Nanobody edits against a bacterial universal stress protein

A tyrosine on one helix of this bacterial universal stress protein marks the binding site, with the nanobody's CDR3 loop gathered around it. Beside the helix runs a strand of threonines and glutamates. All structures and outcomes here are computed predictions, and none is measured.

Target sequence: MFKKILIVVDNSEVMKDAVEYTTTLFPDAFFYLFSIINLGSFSGFYTKAVYKEMNQLSQETFLMLEGLLEKKSIQFTTETEVGDPVSEVLSFARNNGVDLIVMETHAGITANKIKLGKTTFSMIMHSSIPVLLLGEDLKPNPSPRILHPTTGSKYSELATQITGEVAAQWKSTIDVLVLSGDKESVKTRVEGILANSKAKGNFSFAEHGKEVSSVISQASNADIIIGSRGSPRKSYKLRFIFRPLALDPHIRLIVAFLPKPFLLVCD

Starting nanobody: DVQLQASGGGSVQAGGSLRLSCVASQNIVGTVQMGWYRQVPGSQRERVALIYRDRTDYAGSVEGRFTISRDNAKNSIYLQMNNLKPEDSAVYYCRANADWLYWGQGTQVTVSS

The two are predicted to dock like this:
């Protein structure tokens, strides 16, 4: 269960919805509202003026979010840093025992911009803790239906454990989509892991070559997707379990057509 | 530019107390977010305490032992550190988030067993 959650705060119009969504899922957590001001492309005499403007916007956003959190009696604090967003977030998370990072993908369906942002991509690649990726059109739901795509590999065990734990907490159903491997052995292994949280999954199996389209198709009946990134220190082949979602060109298409929150378990 | 002058560090035995002070060169205390941070060599800085408006916040490792406060008339913030432990040994920095993110010079705190 996630107890210390870092929300990457930007000044987007949808930040209120992201905070409302996340606090509905984790009402008993402590929240870090974390704003990073990236001045990397600004120089010279304008740097302080740009900082002042961005910081003023961040403080206004914090005031609004603080009001929401106080109304819900949620415990939180705020932090502002200057620097590279990924580096600052991961350092803060490590030093403060953060167990979940929440961020907007800023991925979209705008024509030739169907991509993950550089910050989102870099966070996914370098995080050692789970990342909850939030898109647009968030609907707070204390009992979301879970889609769990998995191969049943050792790299997906933590994602399956987390799926079982949050499903028990949320009182949610779990649809397990087995992407590959021997159907009976993967099903048995996943069932064993879910049973540790007294959870059960409804199993389905992707056809070979249709793994991505099966995820997209089943996501229409889900409220949240929980899956594994794979090991960050393995070769690309071993990390491939979720490379379609993070790195592969097919991931760009999935993100464009998958308007669902995605809890990406990084280990 | 805002200058922050931190002081009050020193050596103390475990269980002892110290009080850190940070004086700002401009009248900003009470209007901006300020805090105390600490750094052990080889590690990144970590936030210890925050004060802004009517809010204070503490790292879990120091909650109940450390108290941040301010005196707007003296343009200063303070960190009262009680029941000090060897793991509290670090360089302590004050920070102000004004028209820039300003840092004070560090003050060394050393807690011996």
């Amino acid at each position: 269960m996630f107890k210390k959650i870092l929300i990457v705060v930007d000044n987007s119009e949808v930040m209120k919805d992201a905070v409302e969504y996340t606090t509905t899922l984790f009402p008993d957590a402590f929240f870090y509202l974390f704003s990073i001001i990236n001045l990397g492309s600004f120089s010279g005499f304008y740097t302080k003026a740009v900082y002042k403007e961005m910081n003023q916007l961040s403080q206004e956003t914090f005031l609004m979010l603080e009001g929401l959190l106080e109304k819900k009696s949620i415990q939180f604090t705020t932090e502002t840093e200057v620097g590279d967003p990924v580096s600052e977030v991961l350092s803060f998370a490590r030093n403060n025992g953060v167990d979940l990072i929440v961020m907007e993908t800023h991925a979209g369906i705008t024509a030739n911009k169907i991509k993950l942002g550089k910050t989102t991509f870099s966070m996914i690649m370098h995080s050692s803790i789970p990342v909850l990726l939030l898109g647009e059109d968030l609907k707070p739901n204390p009992s979301p239906r879970i889609l769990h795509p998995t191969t049943g590999s050792k790299y997906s065990e933590l994602a399956t454990q987390i799926t079982g734990e949050v499903a028990a907490q949320w009182k949610s159903t779990i649809d397990v989509l087995v992407l590959s491997g021997d159907k009976e052995s993967v099903k048995t292994r996943v069932e064993g892991i879910l049973a540790n949280s007294k959870a059960k999954g409804n199993f389905s199996f992707a056809e070979h070559g249709k793994e991505v389209s099966s995820v997209i198709s089943q996501a229409s009946n889900a409220d949240i997707i929980i899956g594994s990134r794979g090991s960050p220190r393995k070769s690309y082949k071993l990390r491939f379990i979720f490379r379609p979602l993070a790195l592969d060109p097919h991931i760009r298409l999935i993100v464009a057509f998958l308007p669902k929150p995605f809890l990406l378990v990084c280990d | 530019d805002v200058q922050l002058q931190a002081s009050g560090g020193g050596s103390v035995q475990a269980g002892g107390s110290l009080r850190l002070s940070c004086v700002a060169s401009q009248n900003i205390v009470g209007t901006v977010q300020m805090g105390w941070y600490r750094q052990v060599p080889g590690s990144q800085r970590e936030r210890v305490a925050l004060i802004y408006r009517d809010r204070t916040d503490y790292a879990g490792s120091v909650e109940g032992r450390f108290t941040i406060s301010r005196d707007n008339a003296k343009n200063s913030i303070y960190l009262q550190m009680n029941n000090l432990k060897p793991e509290d040994s670090a360089v302590y920095y004050c920070r102000a988030n004004a028209d820039w993110l300003y840092w004070g010079q560090g003050t060394q705190v050393t807690v011996s067993s």

Residues are numbered sequentially along each chain, without an antibody numbering scheme. Each step edits the best design so far, called the template, and every edit is in the binder.

Step 1. N97T changes a CDR3 asparagine that hydrogen bonds to target Y51 and N55. The predicted binding call is a large loss, and the model cannot place the variant with confidence. Threonine is polar but shorter and branched, so it probably cannot bridge these helix residues as the amide does.

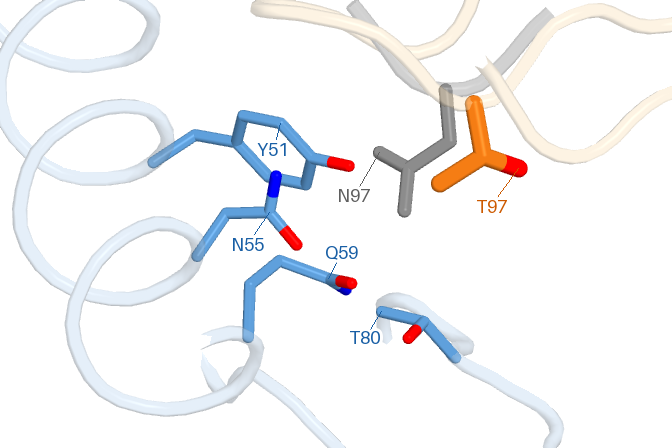
N97T near target Y51, N55, Q59 and T80, with the old side chain gray, the new one orange and target residues blue. In every panel, a dashed line is a polar contact in that particular model; a bond that most other predictions lack is treated as absent in the text.

Step 2. Q33E, Y52R, D57H and L101M come together. In the template, Q33 hydrogen bonds to target T78, Y52 grazes target Q59, D57 bonds to and rests on target T77, and L101 lies against target Y51, E81 and V82. Predicted binding goes up, and this variant becomes the template. R52 hydrogen bonds to target Q59, lies along F62 and forms a salt bridge with E66. H57 rests on target F30 and T77, M101 sits against target Y51, T80 and V82, and E33 makes only glancing contact. Arginine plausibly suits this acidic stretch of helix, but no edit can be credited separately.

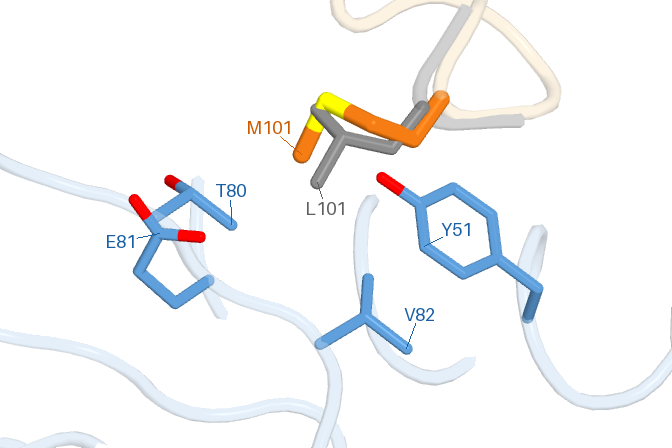
L101M with target Y51, T80, E81 and V82.

Step 3. R52G, R53P, R95Y and N97G replace the arginine at target Q59, F62 and E66, its neighbor at target L63 and E66, a third arginine paired with target E79 and E81, and the asparagine at target Y51 and N55. The set is predicted to underperform the template by a wide margin, with no reliable docked structure. Stripping positive charge from an acidic surface is a likely cause, though glycine and proline may also disturb the loops.

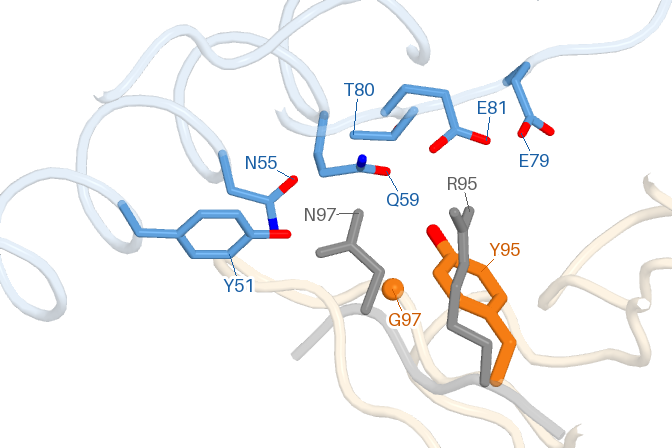
R95Y and N97G, overlaid on the template's pose, with target Y51, N55, Q59, E79, T80 and E81.

Step 4. L50V, R52L, R95N and N97V alter a leucine that brushes target T77 and T78, the arginines paired with target E66 and with E79 and E81, and the asparagine at target Y51 and N55. In the computational screen, these edits are predicted to weaken binding greatly, leaving the placement uncertain. None of the replacements can form a salt bridge, and valine has no side-chain hydrogen bond to offer. Any of these losses could contribute.

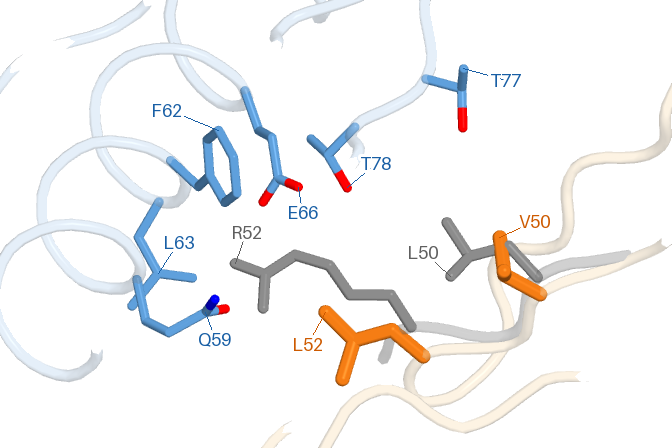
R52L and L50V, overlaid on the template's pose, with target Q59, F62, L63, E66, T77 and T78.

Step 5. N97E changes only the asparagine bonded to target Y51 and N55. Carrying it, the binder forms a modelled interaction far weaker than the template's, and no dependable complex emerges. Glutamate is longer, charged and unable to donate a hydrogen bond. Taken with threonine, this suggests that the position needs asparagine's particular reach and neutral amide.

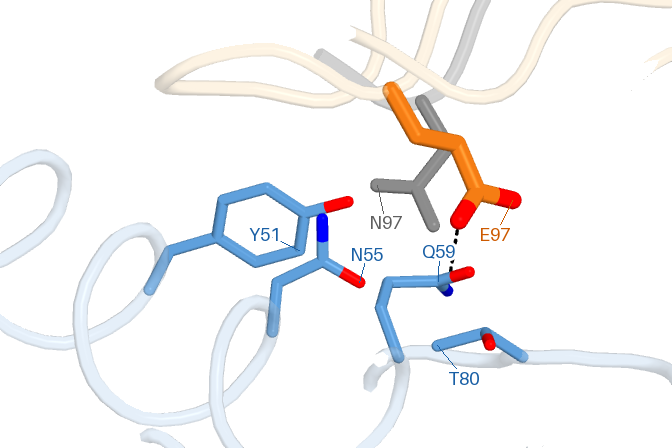
N97E with target Y51, N55, Q59 and T80.

Step 6. R52S, H57T, D99I and Y102R span CDR2 and CDR3. In the template, R52 contacts target Q59, F62 and E66, H57 rests on target F30 and T77, D99 pairs with target K48 and touches K52, and Y102 hydrogen bonds to target K48. Compared with the template, the variant shows a large loss of predicted affinity and cannot be docked reliably. The shorter CDR2 side chains probably fall short of their partners, while CDR3 trades negative for positive charge beside the target's lysines. These effects cannot be separated.

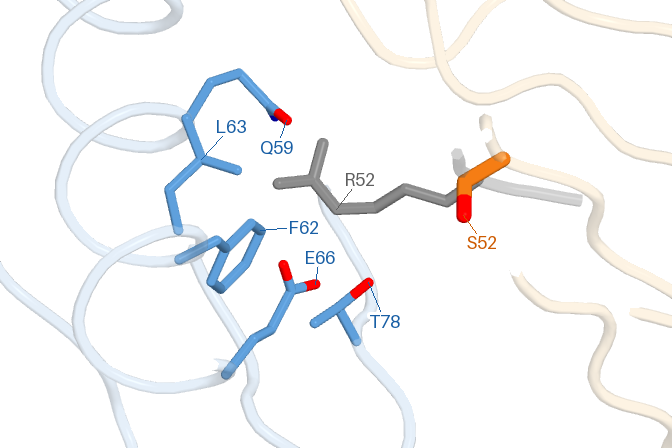
R52S, overlaid on the template's pose, with target Q59, F62, L63, E66 and T78.

Step 7. L50F, R53K, N97L and Y102P replace the leucine near target T77 and T78, the arginine at target L63 and E66, the asparagine at target Y51 and N55, and the tyrosine at target K48. The predicted call is a large loss, with the binder's position unresolved. Leucine is close to asparagine in size but lacks its polar end. That may be enough to explain the result, although the other edits could add to it.

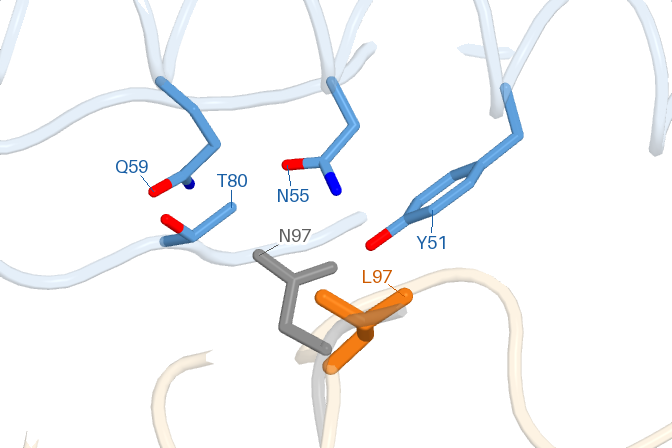
N97L, overlaid on the template's pose, with target Y51, N55, Q59 and T80.

Step 8. R95V replaces the CDR3 arginine that forms salt bridges with target E79 and E81 and hydrogen bonds to the backbone of target T80. Predicted binding goes down sharply, and the model finds no trustworthy arrangement. Short, nonpolar valine can supply none of these interactions. Because the edit comes alone, it marks R95 as a likely anchor on the acidic strand.

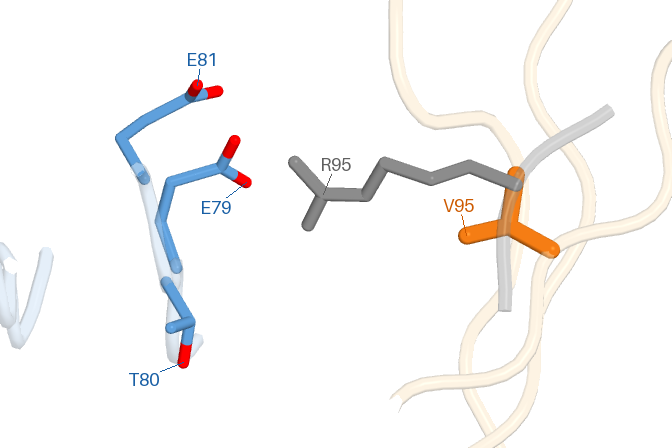
R95V with target E79, T80 and E81.

Step 9. A98L enlarges a CDR3 residue whose backbone hydrogen bonds to target N55. The variant is predicted to underperform the template. The backbone bond persists and the leucine side chain finds no partner, while binder E33 gains a hydrogen bond to target Q59 and binder R55 settles against target E66. The contacts do not explain the decline.

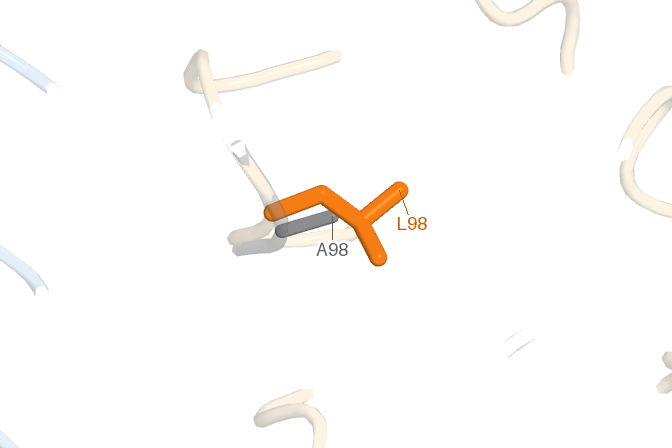
A98L, with no target residue close enough to be drawn.

Step 10. R52Y, T56I, A98L and M101L are made together. In the template, R52 engages target Q59, F62 and E66, T56 has no lasting partner, A98 bonds through its backbone to target N55, and M101 lies against target Y51, T80 and V82. The screen predicts weaker binding. Y52 only skims target Q59, I56 stays free, L98 keeps the backbone bond, and L101 sits against target Y51, E81 and V82. Losing the salt bridge to target E66 may matter, but A98L is already unfavorable alone.

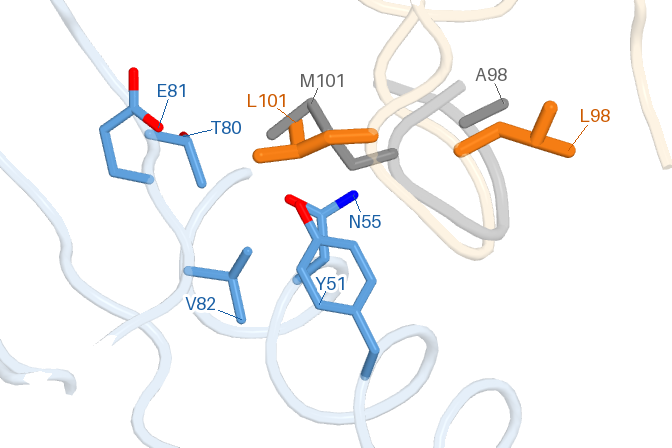
M101L and A98L with target Y51, N55, T80, E81 and V82.

Step 11. L50H changes the CDR2 leucine that lightly touches target T77 and T78. Carrying it, the binder forms a modelled interaction far stronger than the template's, and this variant becomes the new template. H50 hydrogen bonds to the backbone of target T78. Binder H57 adds contact with target Y32, and binder E33 bonds to target Q59, although it also comes close to the like-charged target E79. Histidine probably satisfies an exposed backbone group on the strand, which leucine cannot do.

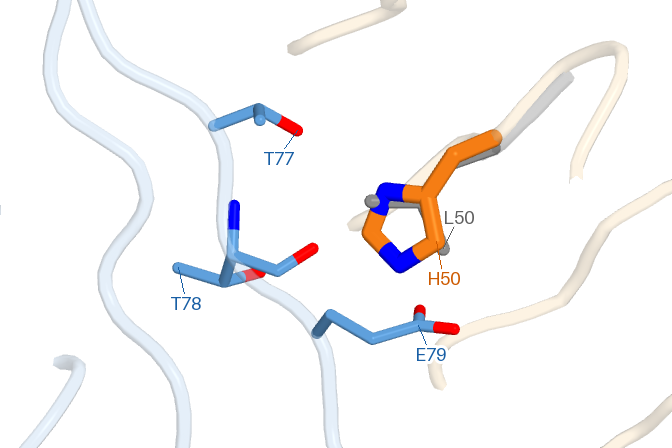
L50H with target T77, T78 and E79.

Step 12. H50L, R52Y, H57D and N97D affect the histidine bonded to the backbone of target T78, the arginine at target Q59, F62 and E66, the histidine on target F30, Y32 and T77, and the asparagine at target Y51, N55 and T80. Against the template, predicted affinity shows a large loss, with no well-defined complex. The first three edits restore residues of the starting design, which does dock, so suspicion falls partly on N97D. Aspartate keeps asparagine's shape but swaps a hydrogen bond donor for a charge.

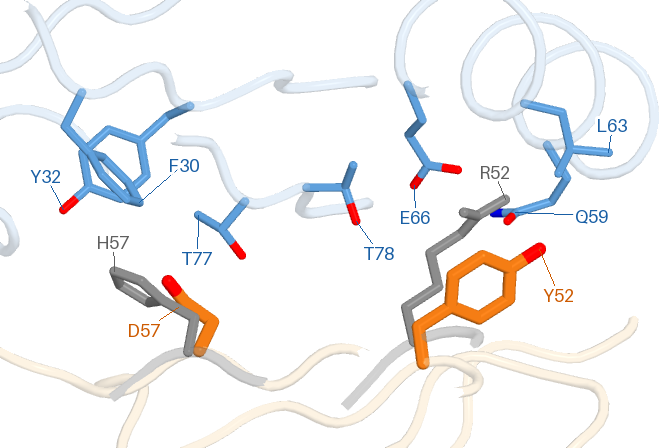
R52Y and H57D, overlaid on the template's pose, with target F30, Y32, Q59, L63, E66, T77 and T78.

Step 13. Y102E replaces the CDR3 tyrosine that hydrogen bonds to target K48. The predicted call is essentially no change, and the template keeps Y102. E102 makes no persistent contact, even with a lysine nearby, while binder D99 gains a salt bridge with target K52. The tyrosine's bond is probably dispensable, or else the new pairing offsets its loss.

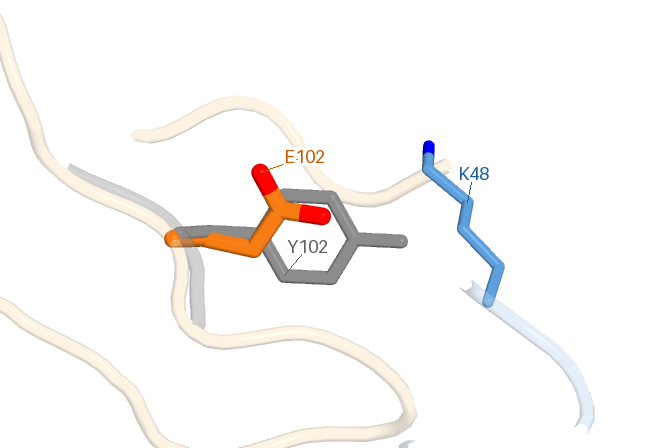
Y102E with target K48.

Step 14. E33Q, R55P, D99N and W100F touch all three loops. In the template, E33 bonds to target Q59 and T80, R55 pairs with target E70 and rests on F76, D99 touches target K52, and W100 lies against target L39, T47, K48 and Y51. Predicted binding goes down steeply. Q33 bonds to target T78 instead, P55 loses contact, N99 only brushes the helix, and F100 no longer reaches target L39. Binder R47 and R52 also lose backbone hydrogen bonds to the target. The lost salt bridge and smaller ring are plausible causes, but neither is isolated.

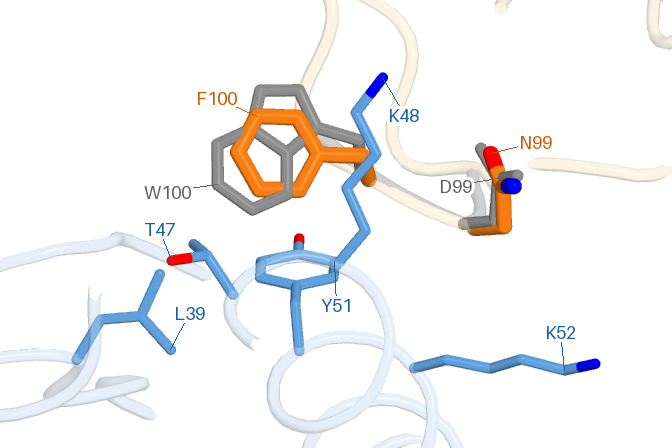
W100F and D99N with target L39, T47, K48, Y51 and K52.

The best design overall comes from step 11 and carries Q33E, L50H, Y52R, D57H and L101M. Its interface is confidently modelled, and it is predicted to bind far better than the starting nanobody.

Final nanobody: DVQLQASGGGSVQAGGSLRLSCVASQNIVGTVEMGWYRQVPGSQRERVAHIRRDRTHYAGSVEGRFTISRDNAKNSIYLQMNNLKPEDSAVYYCRANADWMYWGQGTQVTVSS

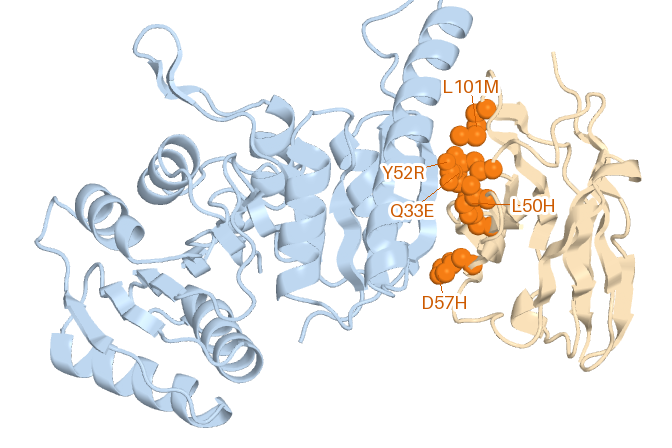
The whole final complex, with the target pale blue, the binder pale orange and side chains that differ from the start as orange spheres.

The predictions favor a binder that meets both helix and strand with well-placed polar side chains. Single edits give the clearest support to asparagine at binder position 97 for target Y51 and N55, arginine at 95 for target E79 and E81, and histidine at 50 for the backbone of target T78. With less certainty, since they change only in groups, the models favor arginines at binder 52, 53 and 55 facing target E66 and E70, histidine at 57 against target F30 and Y32, and tryptophan at 100 between target L39 and Y51. Binder position 102 tolerates glutamate. The predictions argue against replacing N97, removing positive charge opposite the target's glutamates, and putting a bulky leucine at binder position 98.